Target, a UspA domain-containing protein from Lactobacillaceae: MKNEELSNPLVFRRILLTIDADDPNSSVNAFRYAVTMAHDYGVDLHIVSVLEDDDINIFDAMTPGKINKKEDDVRQTVEDYVEEAKKAGVENVRGISVGAGDVDDVILDQVIPKFDPDLIVCGSDTEDASHRVPGAVGLRIARRAHVSVIVVR

Starting minibinder: EEEEVEYEGDEYPPDPDVLRYPNARRLRIYEYDPDSNTYELTEFFQYTDDDGEKRRYYLRRRRFRR

Predicted starting complex, target first:
Amino acid sequence: MKNEELSNPLVFRRILLTIDADDPNSSVNAFRYAVTMAHDYGVDLHIVSVLEDDDINIFDAMTPGKINKKEDDVRQTVEDYVEEAKKAGVENVRGISVGAGDVDDVILDQVIPKFDPDLIVCGSDTEDASHRVPGAVGLRIARRAHVSVIVVR
Amino acid sequence: EEEEVEYEGDEYPPDPDVLRYPNARRLRIYEYDPDSNTYELTEFFQYTDDDGEKRRYYLRRRRFRR
Repeated sequence: MKNEELSNPLVFRRILLTIDADDPNSSVNAFRYAVTMAHDYGVDLHIVSVLEDDDINIFDAMTPGKINKKEDDVRQTVEDYVEEAKKAGVENVRGISVGAGDVDDVILDQVIPKFDPDLIVCGSDTEDASHRVPGAVGLRIARRAHVSVIVVR
Repeated sequence: EEEEVEYEGDEYPPDPDVLRYPNARRLRIYEYDPDSNTYELTEFFQYTDDDGEKRRYYLRRRRFRR
């Protein structure tokens, strides 16, 4: 191992921030960290949210326009985060809204291959649902993907 | 002013063939560019074929102003 390799800083150049539109508070610190890094290092930021299959119940599926409303809400949430990142000075930020699907599969099969992030930034849940582990999305992505992952508490 | 981009994609099976795959699902991906205030929508079916390969059947791609 050469000493020059250890002295070289690691700077991630394509940051993917994942946000949970159903629990916006869980994403605040992850957003703040991703924006700080993207702004301070002048790197690319993509902000993604996925409308989960579990958020669509049988009444929504049977009601005309209800699925569109949930998709619109996710898009609006992503827009709001992108606009806040622009206000904070991030030069290259874009939003990604996907619906509806499994969060892990969408990120691994669609988002990572298309945008080629070298860092994924995730929030941790602010409150654990009875069936979820805190930070579960980040943990599952880290297990399955060959991309660096930071879970921000 | 909205601008609709014609569909451009990889060769795919016809619509009836996609429906025979029980794991097929429709996905909509919106990409938002705040500088131009535009969206790009990509809509496709994703499915796993008989050989276990993940495939896409593109339905449309559309660009429009927010």

All structures and binding outcomes here are computed rather than measured, so they may be mistaken.

## Mutant 1

Problem: How does the starting binder fare with Arg28 to Lys, Pro34 to Asp, Phe44 to Tyr and Gln46 to Asn?

Solution: It ranks worse, so the start remains the current lead. Pro34 rests against target Val82, Lys86 and Val93, whereas Asp34 keeps only Val82, perhaps because a carboxylate suits this partly nonpolar patch poorly. Positions 44 and 46 nearly lose touch with target Gln110, while Lys28 preserves the salt bridge to target Glu71.

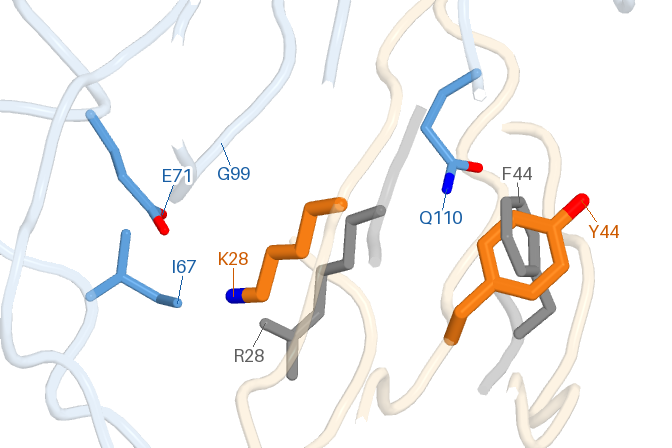
Arg28 to Lys and Phe44 to Tyr near target Glu71 and Gln110, with old side chains gray, new ones orange and target residues blue. Throughout, dashed lines are the polar contacts of just the one model drawn; the text follows the consensus of the predictions, so the two can differ.

## Mutant 2

Problem: What follows from Pro16 to Glu, Ile29 to Met and Gln46 to Ala?

Solution: This is a better predicted binder and becomes the current lead. On the binder's first strand, Ile29 touches only target Val98, but the longer, flexible Met29 also reaches target Ile96, Lys114 and Phe115. That packing may outweigh losing Gln46's hydrogen bond to target Gln110, though no swap is tested alone. Position 16 makes no lasting contact.

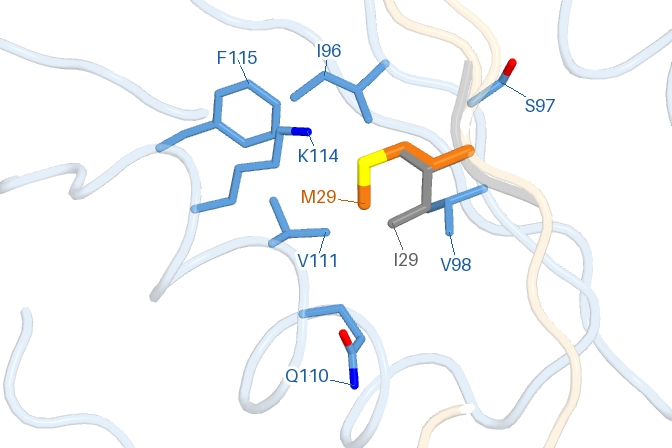
Ile29 to Met among target Ile96, Val98, Lys114 and Phe115.

## Mutant 3

Problem: Where do Arg25 to Trp, Met29 to Gln, Tyr30 to Gln and Asp33 to Trp leave the design?

Solution: It is far less likely to bind, by the model, and cannot be placed reliably. The swaps remove the charges paired with target Asp53 and Arg94, take away the ring lying against target Glu71 and Arg75, and make position 29 polar. Any of these could contribute.

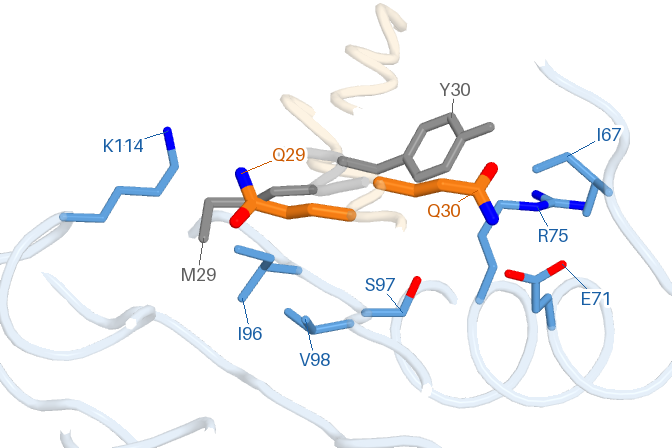
Met29 to Gln and Tyr30 to Gln near target Glu71, Arg75, Ile96 and Val98.

## Mutant 4

Problem: The first strand takes Leu27 to Val, Arg28 to Glu and Tyr30 to Lys. What happens?

Solution: The mutant ranks worse. Backbone hydrogen bonds to target Ser97 and Gly99 survive, but Glu28 now faces target Glu71 and Lys30 faces target Arg75, suggesting repulsion in place of a salt bridge and ring packing. The shorter Val27 also loses leucine's packing against target Gly99 and Gln110.

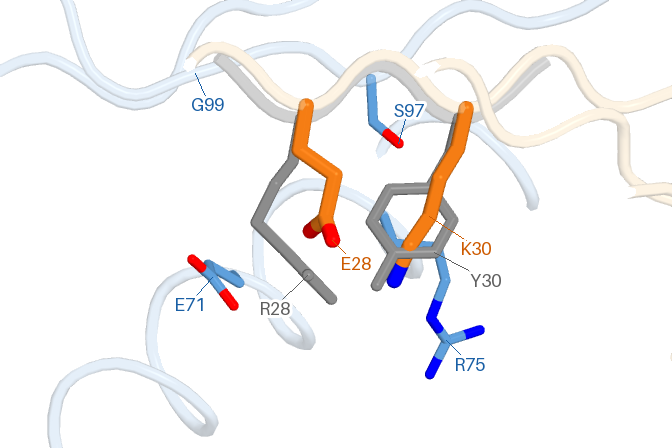
Tyr30 to Lys and Arg28 to Glu beside target Arg75 and Glu71.

## Mutant 5

Problem: What is the effect of Arg25 to Lys, Arg28 to Lys and Leu41 to Ala?

Solution: The ranking hardly moves, and the current lead stays. The lysines keep the salt bridges to target Asp53 and Glu71 with less packing, so positive charge seems sufficient here. Position 41, on the second strand, has no stable contact with either side chain.

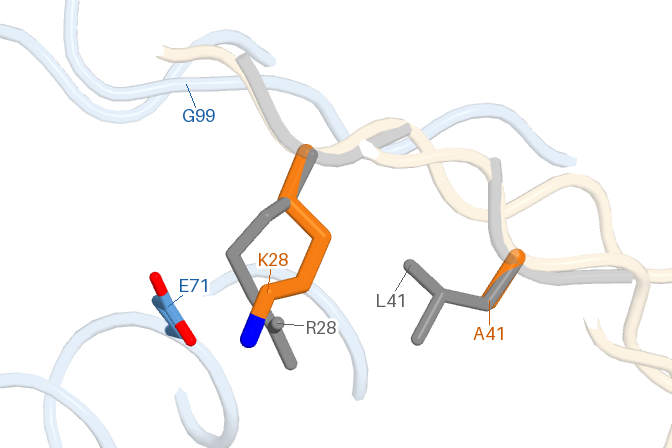
Arg28 to Lys and Leu41 to Ala, shown with target Glu71 and Gly99.

## Mutant 6

Problem: How does a mutant with Gly9 to Asn, Asp15 to Leu, Arg25 to Lys and Asp51 to Asn compare?

Solution: It ranks better and takes over as the current lead. Like arginine, Lys25 pairs with target Asp53 and lies against target Gly101, while the other swaps sit outside the interface. Met29 gains contact with target Gln110, but Arg28 and Tyr30 lose some with target Glu71. The contacts do not clearly explain the gain.

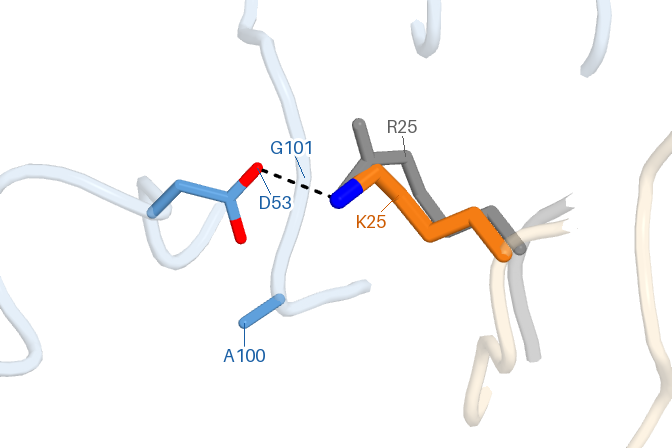
Arg25 to Lys beside target Asp53, Ala100 and Gly101.

## Mutant 7

Problem: What comes of Ala24 to Pro with Leu41 to Ala?

Solution: Predicted binding is about the same, and neither swap is kept. Loop position 24 and strand position 41 have no persistent target contact before or after, which may explain their tolerance.

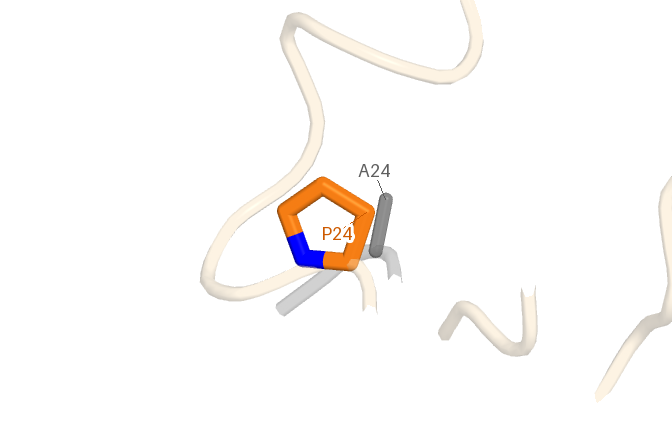
Ala24 to Pro, with no target residue close enough to draw.

## Mutant 8

Problem: How do Leu27 to Glu, Met29 to Arg, Phe44 to Asn and Lys54 to Tyr affect the design?

Solution: They make a far poorer predicted binder, and its pose shifts. Arg29 still lies against target Ile96 and Val98 but brings positive charge near target Lys114. Positions 27 and 44 give up packing against target Gln110, and position 54 loses its salt bridge to target Asp109. Replacing so much nonpolar surface with polar groups is probably part of the cost.

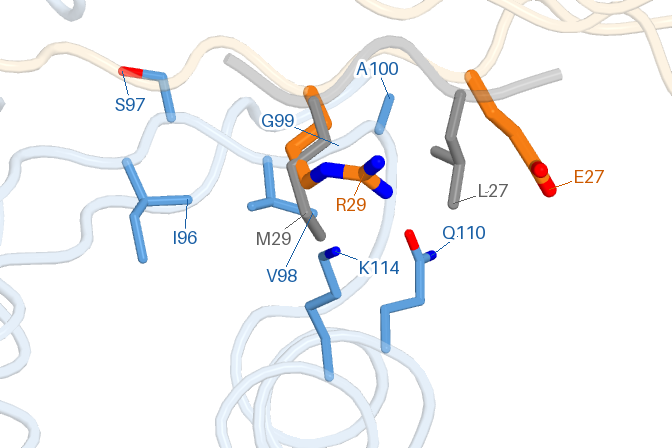
Met29 to Arg and Leu27 to Glu near target Val98, Gly99, Gln110 and Lys114.

## Mutant 9

Problem: A binder loop receives Pro13 to Val and Pro14 to Thr. What is the result?

Solution: By the model, this mutant is more likely to bind, and it becomes the current lead. Neither position holds a target contact before or after. Binder Arg56 is no longer close to the like-charged target Lys114, and removing prolines may let the loop settle differently, but the cause is uncertain.

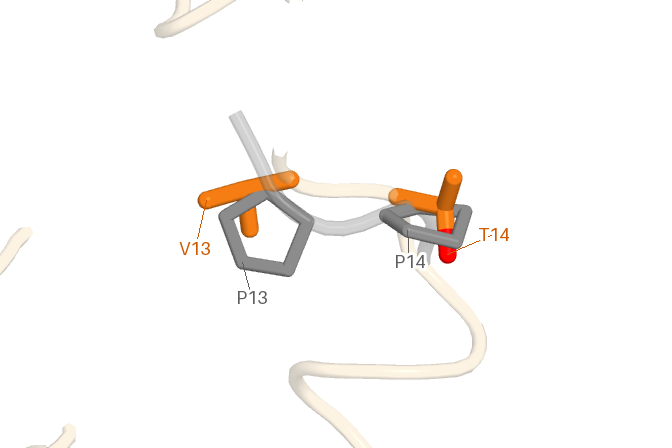
Pro13 to Val and Pro14 to Thr, with no target residue within drawing range.

## Mutant 10

Problem: What happens with Met29 to Phe, Glu31 to Lys, Asp35 to Ser and Lys54 to Ala?

Solution: The design ranks far worse, with no dependable bound arrangement. In the current lead, Glu31, Asp35 and Lys54 form salt bridges with target Arg94, Lys86 and Asp109, respectively. The swaps neutralize or reverse those charges, and Lys31 might repel target Arg94. Rigid Phe29 may also fit poorly where methionine can bend.

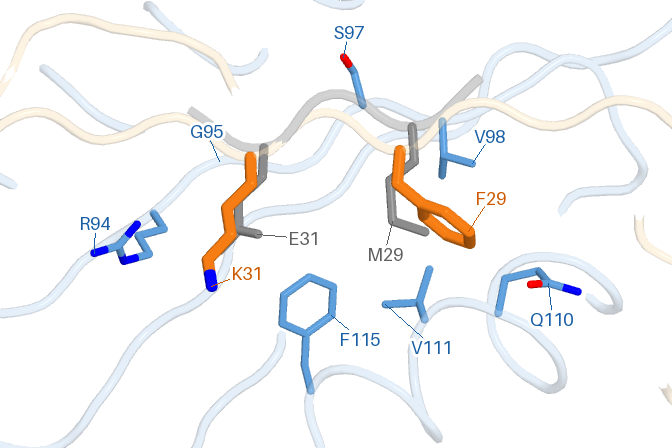
Met29 to Phe and Glu31 to Lys, laid onto the earlier design's pose near target Arg94, Val98 and Phe115.

## Mutant 11

Problem: Where does Pro34 to Ala with Arg56 to Leu rank?

Solution: It is roughly level with the current lead, which stays. Ala34 keeps contact with target Lys86 but not Val82 or Val93, and Leu56 cannot make arginine's hydrogen bonds to target Gln110. Those contacts may be dispensable, or offset by gains such as a salt bridge from binder Glu31 to target Lys114.

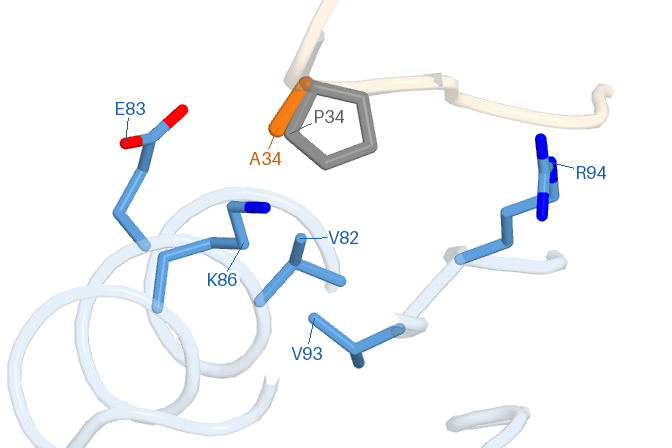
Pro34 to Ala beside target Val82, Lys86 and Val93.

## Mutant 12

Problem: What do Arg28 to Phe, Asp35 to Asn and Phe44 to Tyr do together?

Solution: They give a poorer predicted binder. Phe28 packs broadly, reaching target Leu51 and Val98, and Tyr44 adds a hydrogen bond to target Gln110. However, the salt bridges from position 28 to target Glu71 and from position 35 to target Lys86 disappear. The added contacts apparently do not compensate, though no single swap can be blamed.

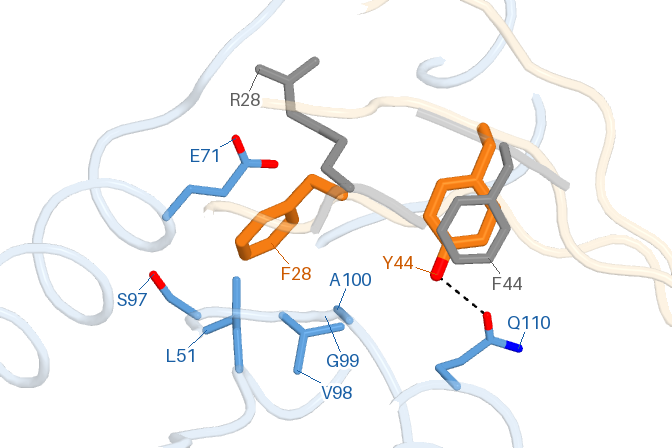
Arg28 to Phe and Phe44 to Tyr with target Leu51, Glu71, Val98 and Gln110.

## Mutant 13

Problem: How does the binder respond to Lys25 to Ile and Arg26 to Ser?

Solution: Its ranking is essentially unchanged, and the swaps are dropped. Ile25 loses lysine's contacts with target Asp53 and Gly101, suggesting that they are optional. Position 26 only grazes target Gly99 and Ala100 either way.

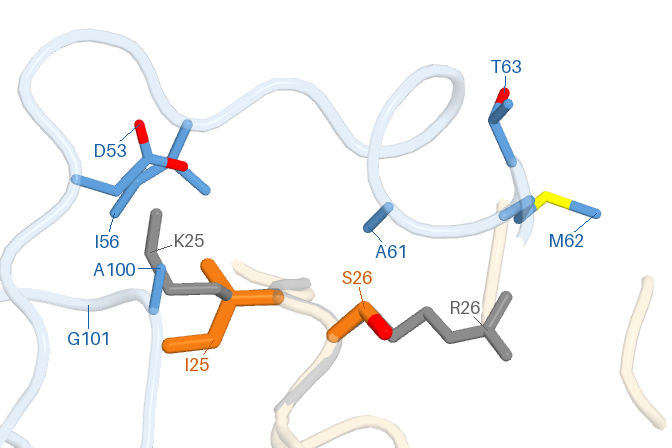
Arg26 to Ser and Lys25 to Ile near target Asp53, Ala100 and Gly101.

## Mutant 14

Problem: What is the outcome of Lys25 to Pro, Pro34 to Leu and Glu43 to Arg?

Solution: Binding is far less likely, by the model, and no trustworthy complex emerges. Proline lacks a backbone amide hydrogen and could distort the first strand, while Leu34 might crowd the patch around target Val82 and Val93. Glu43 has no regular target contact, but reversing its charge could matter indirectly.

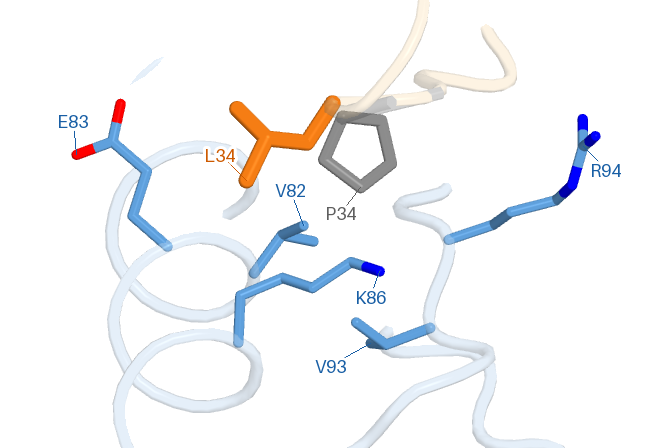
Pro34 to Leu beside target Val82, Lys86 and Val93.

## Mutant 15

Problem: How do Pro34 to Ala, Glu43 to Asp and Phe44 to Asn fare?

Solution: The mutant ranks far worse, and its placement is uncertain. Ala34 is tolerated in Mutant 11, so suspicion falls on the second strand. Asn44 removes the ring resting against target Gln110, and both aspartate and asparagine tend to be poor strand formers.

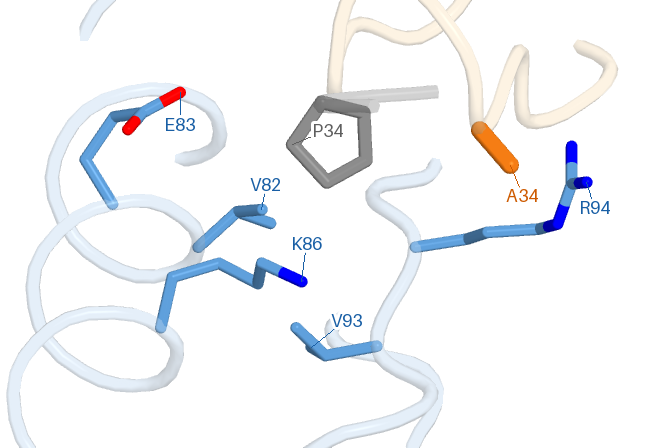
Pro34 to Ala, overlaid on the earlier design's pose near target Val82, Lys86 and Val93.

## Mutant 16

Problem: What results from Tyr32 to Phe and Asp35 to Ser?

Solution: This is about as good a predicted binder, and the current lead stays. Phe32 retains packing against target Glu79, Val82 and Gly95, along with the backbone bond to Gly95. Tyrosine's hydrogen bond to target Glu83 and Asp35's salt bridge to target Lys86 are lost, so neither appears essential.

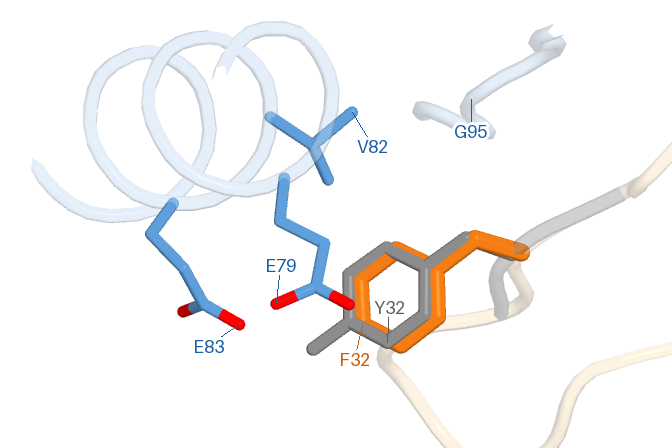
Tyr32 to Phe among target Glu79, Val82, Glu83 and Gly95.

## Mutant 17

Problem: How does Lys25 to Leu with Glu31 to Arg compare?

Solution: It is a far poorer predicted binder, with no convincing position on the target. Glu31 pairs with target Arg94 and rests against target Phe115, so Arg31 would set like charges together. Since position 25 tolerates isoleucine, this reversal is the likelier cause, echoing Mutant 10.

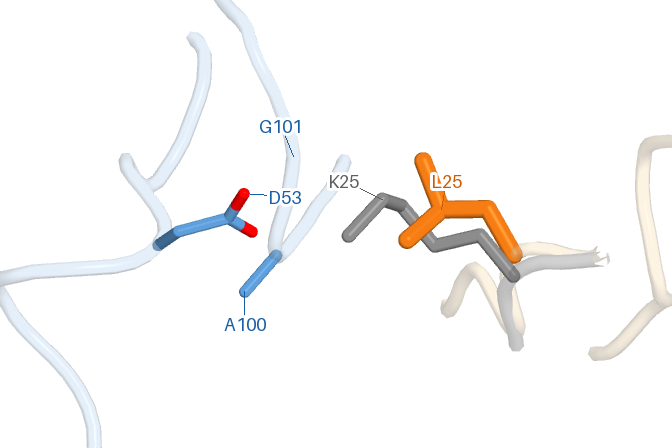
Lys25 to Leu, superimposed on the earlier design's pose near target Asp53 and Gly101.

## Mutant 18

Problem: What follows from Arg28 to Lys and Ser36 to Thr?

Solution: The mutant ranks about the same and is not adopted. Lys28 maintains the salt bridge to target Glu71 and the backbone bond to target Gly99, again suggesting that either positive residue serves. Loop position 36 makes no lasting contact.

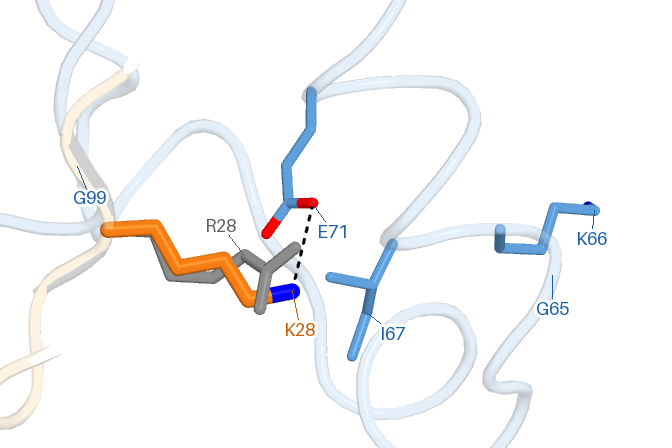
Arg28 to Lys beside target Glu71 and Gly99.

## What the target wants

Mutant 9 is the best design overall. It also carries the swaps of Mutants 2 and 6, ranks far better than the start and has a confidently predicted interface.

Final sequence: EEEEVEYENDEYVTLEDVLRYPNAKRLRMYEYDPDSNTYELTEFFAYTDDNGEKRRYYLRRRRFRR

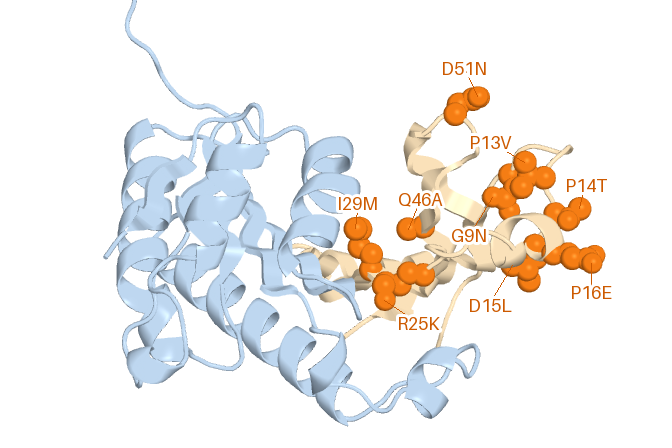
The final complex, with the target pale blue, the binder pale orange and side chains that differ from the start as orange spheres.

The predictions favor a binder strand whose positions 28, 30 and 32 form backbone hydrogen bonds with target Gly99, Ser97 and Gly95. Along it, they favor leucine at 27, arginine or lysine at 28 for target Glu71, and flexible, nonpolar methionine at 29 for target Ile96 and Val98. Tyrosine suits 30, against target Arg75, and either tyrosine or phenylalanine suits 32, against target Val82. Acidic residues at 31 and 33 complement target Arg94.

Beyond that strand, the favored designs have compact proline or alanine at 34, phenylalanine at 44 against target Gln110, and lysine at 54 for target Asp109. The polar contacts of binder positions 25, 35 and 56 appear optional.

Because the swaps come in groups, these preferences are inferences. With that caution, the predictions favor avoiding like charges opposite target Glu71, Arg75 and Arg94, polar residues at binder position 29, asparagine at 44 and proline within the first strand.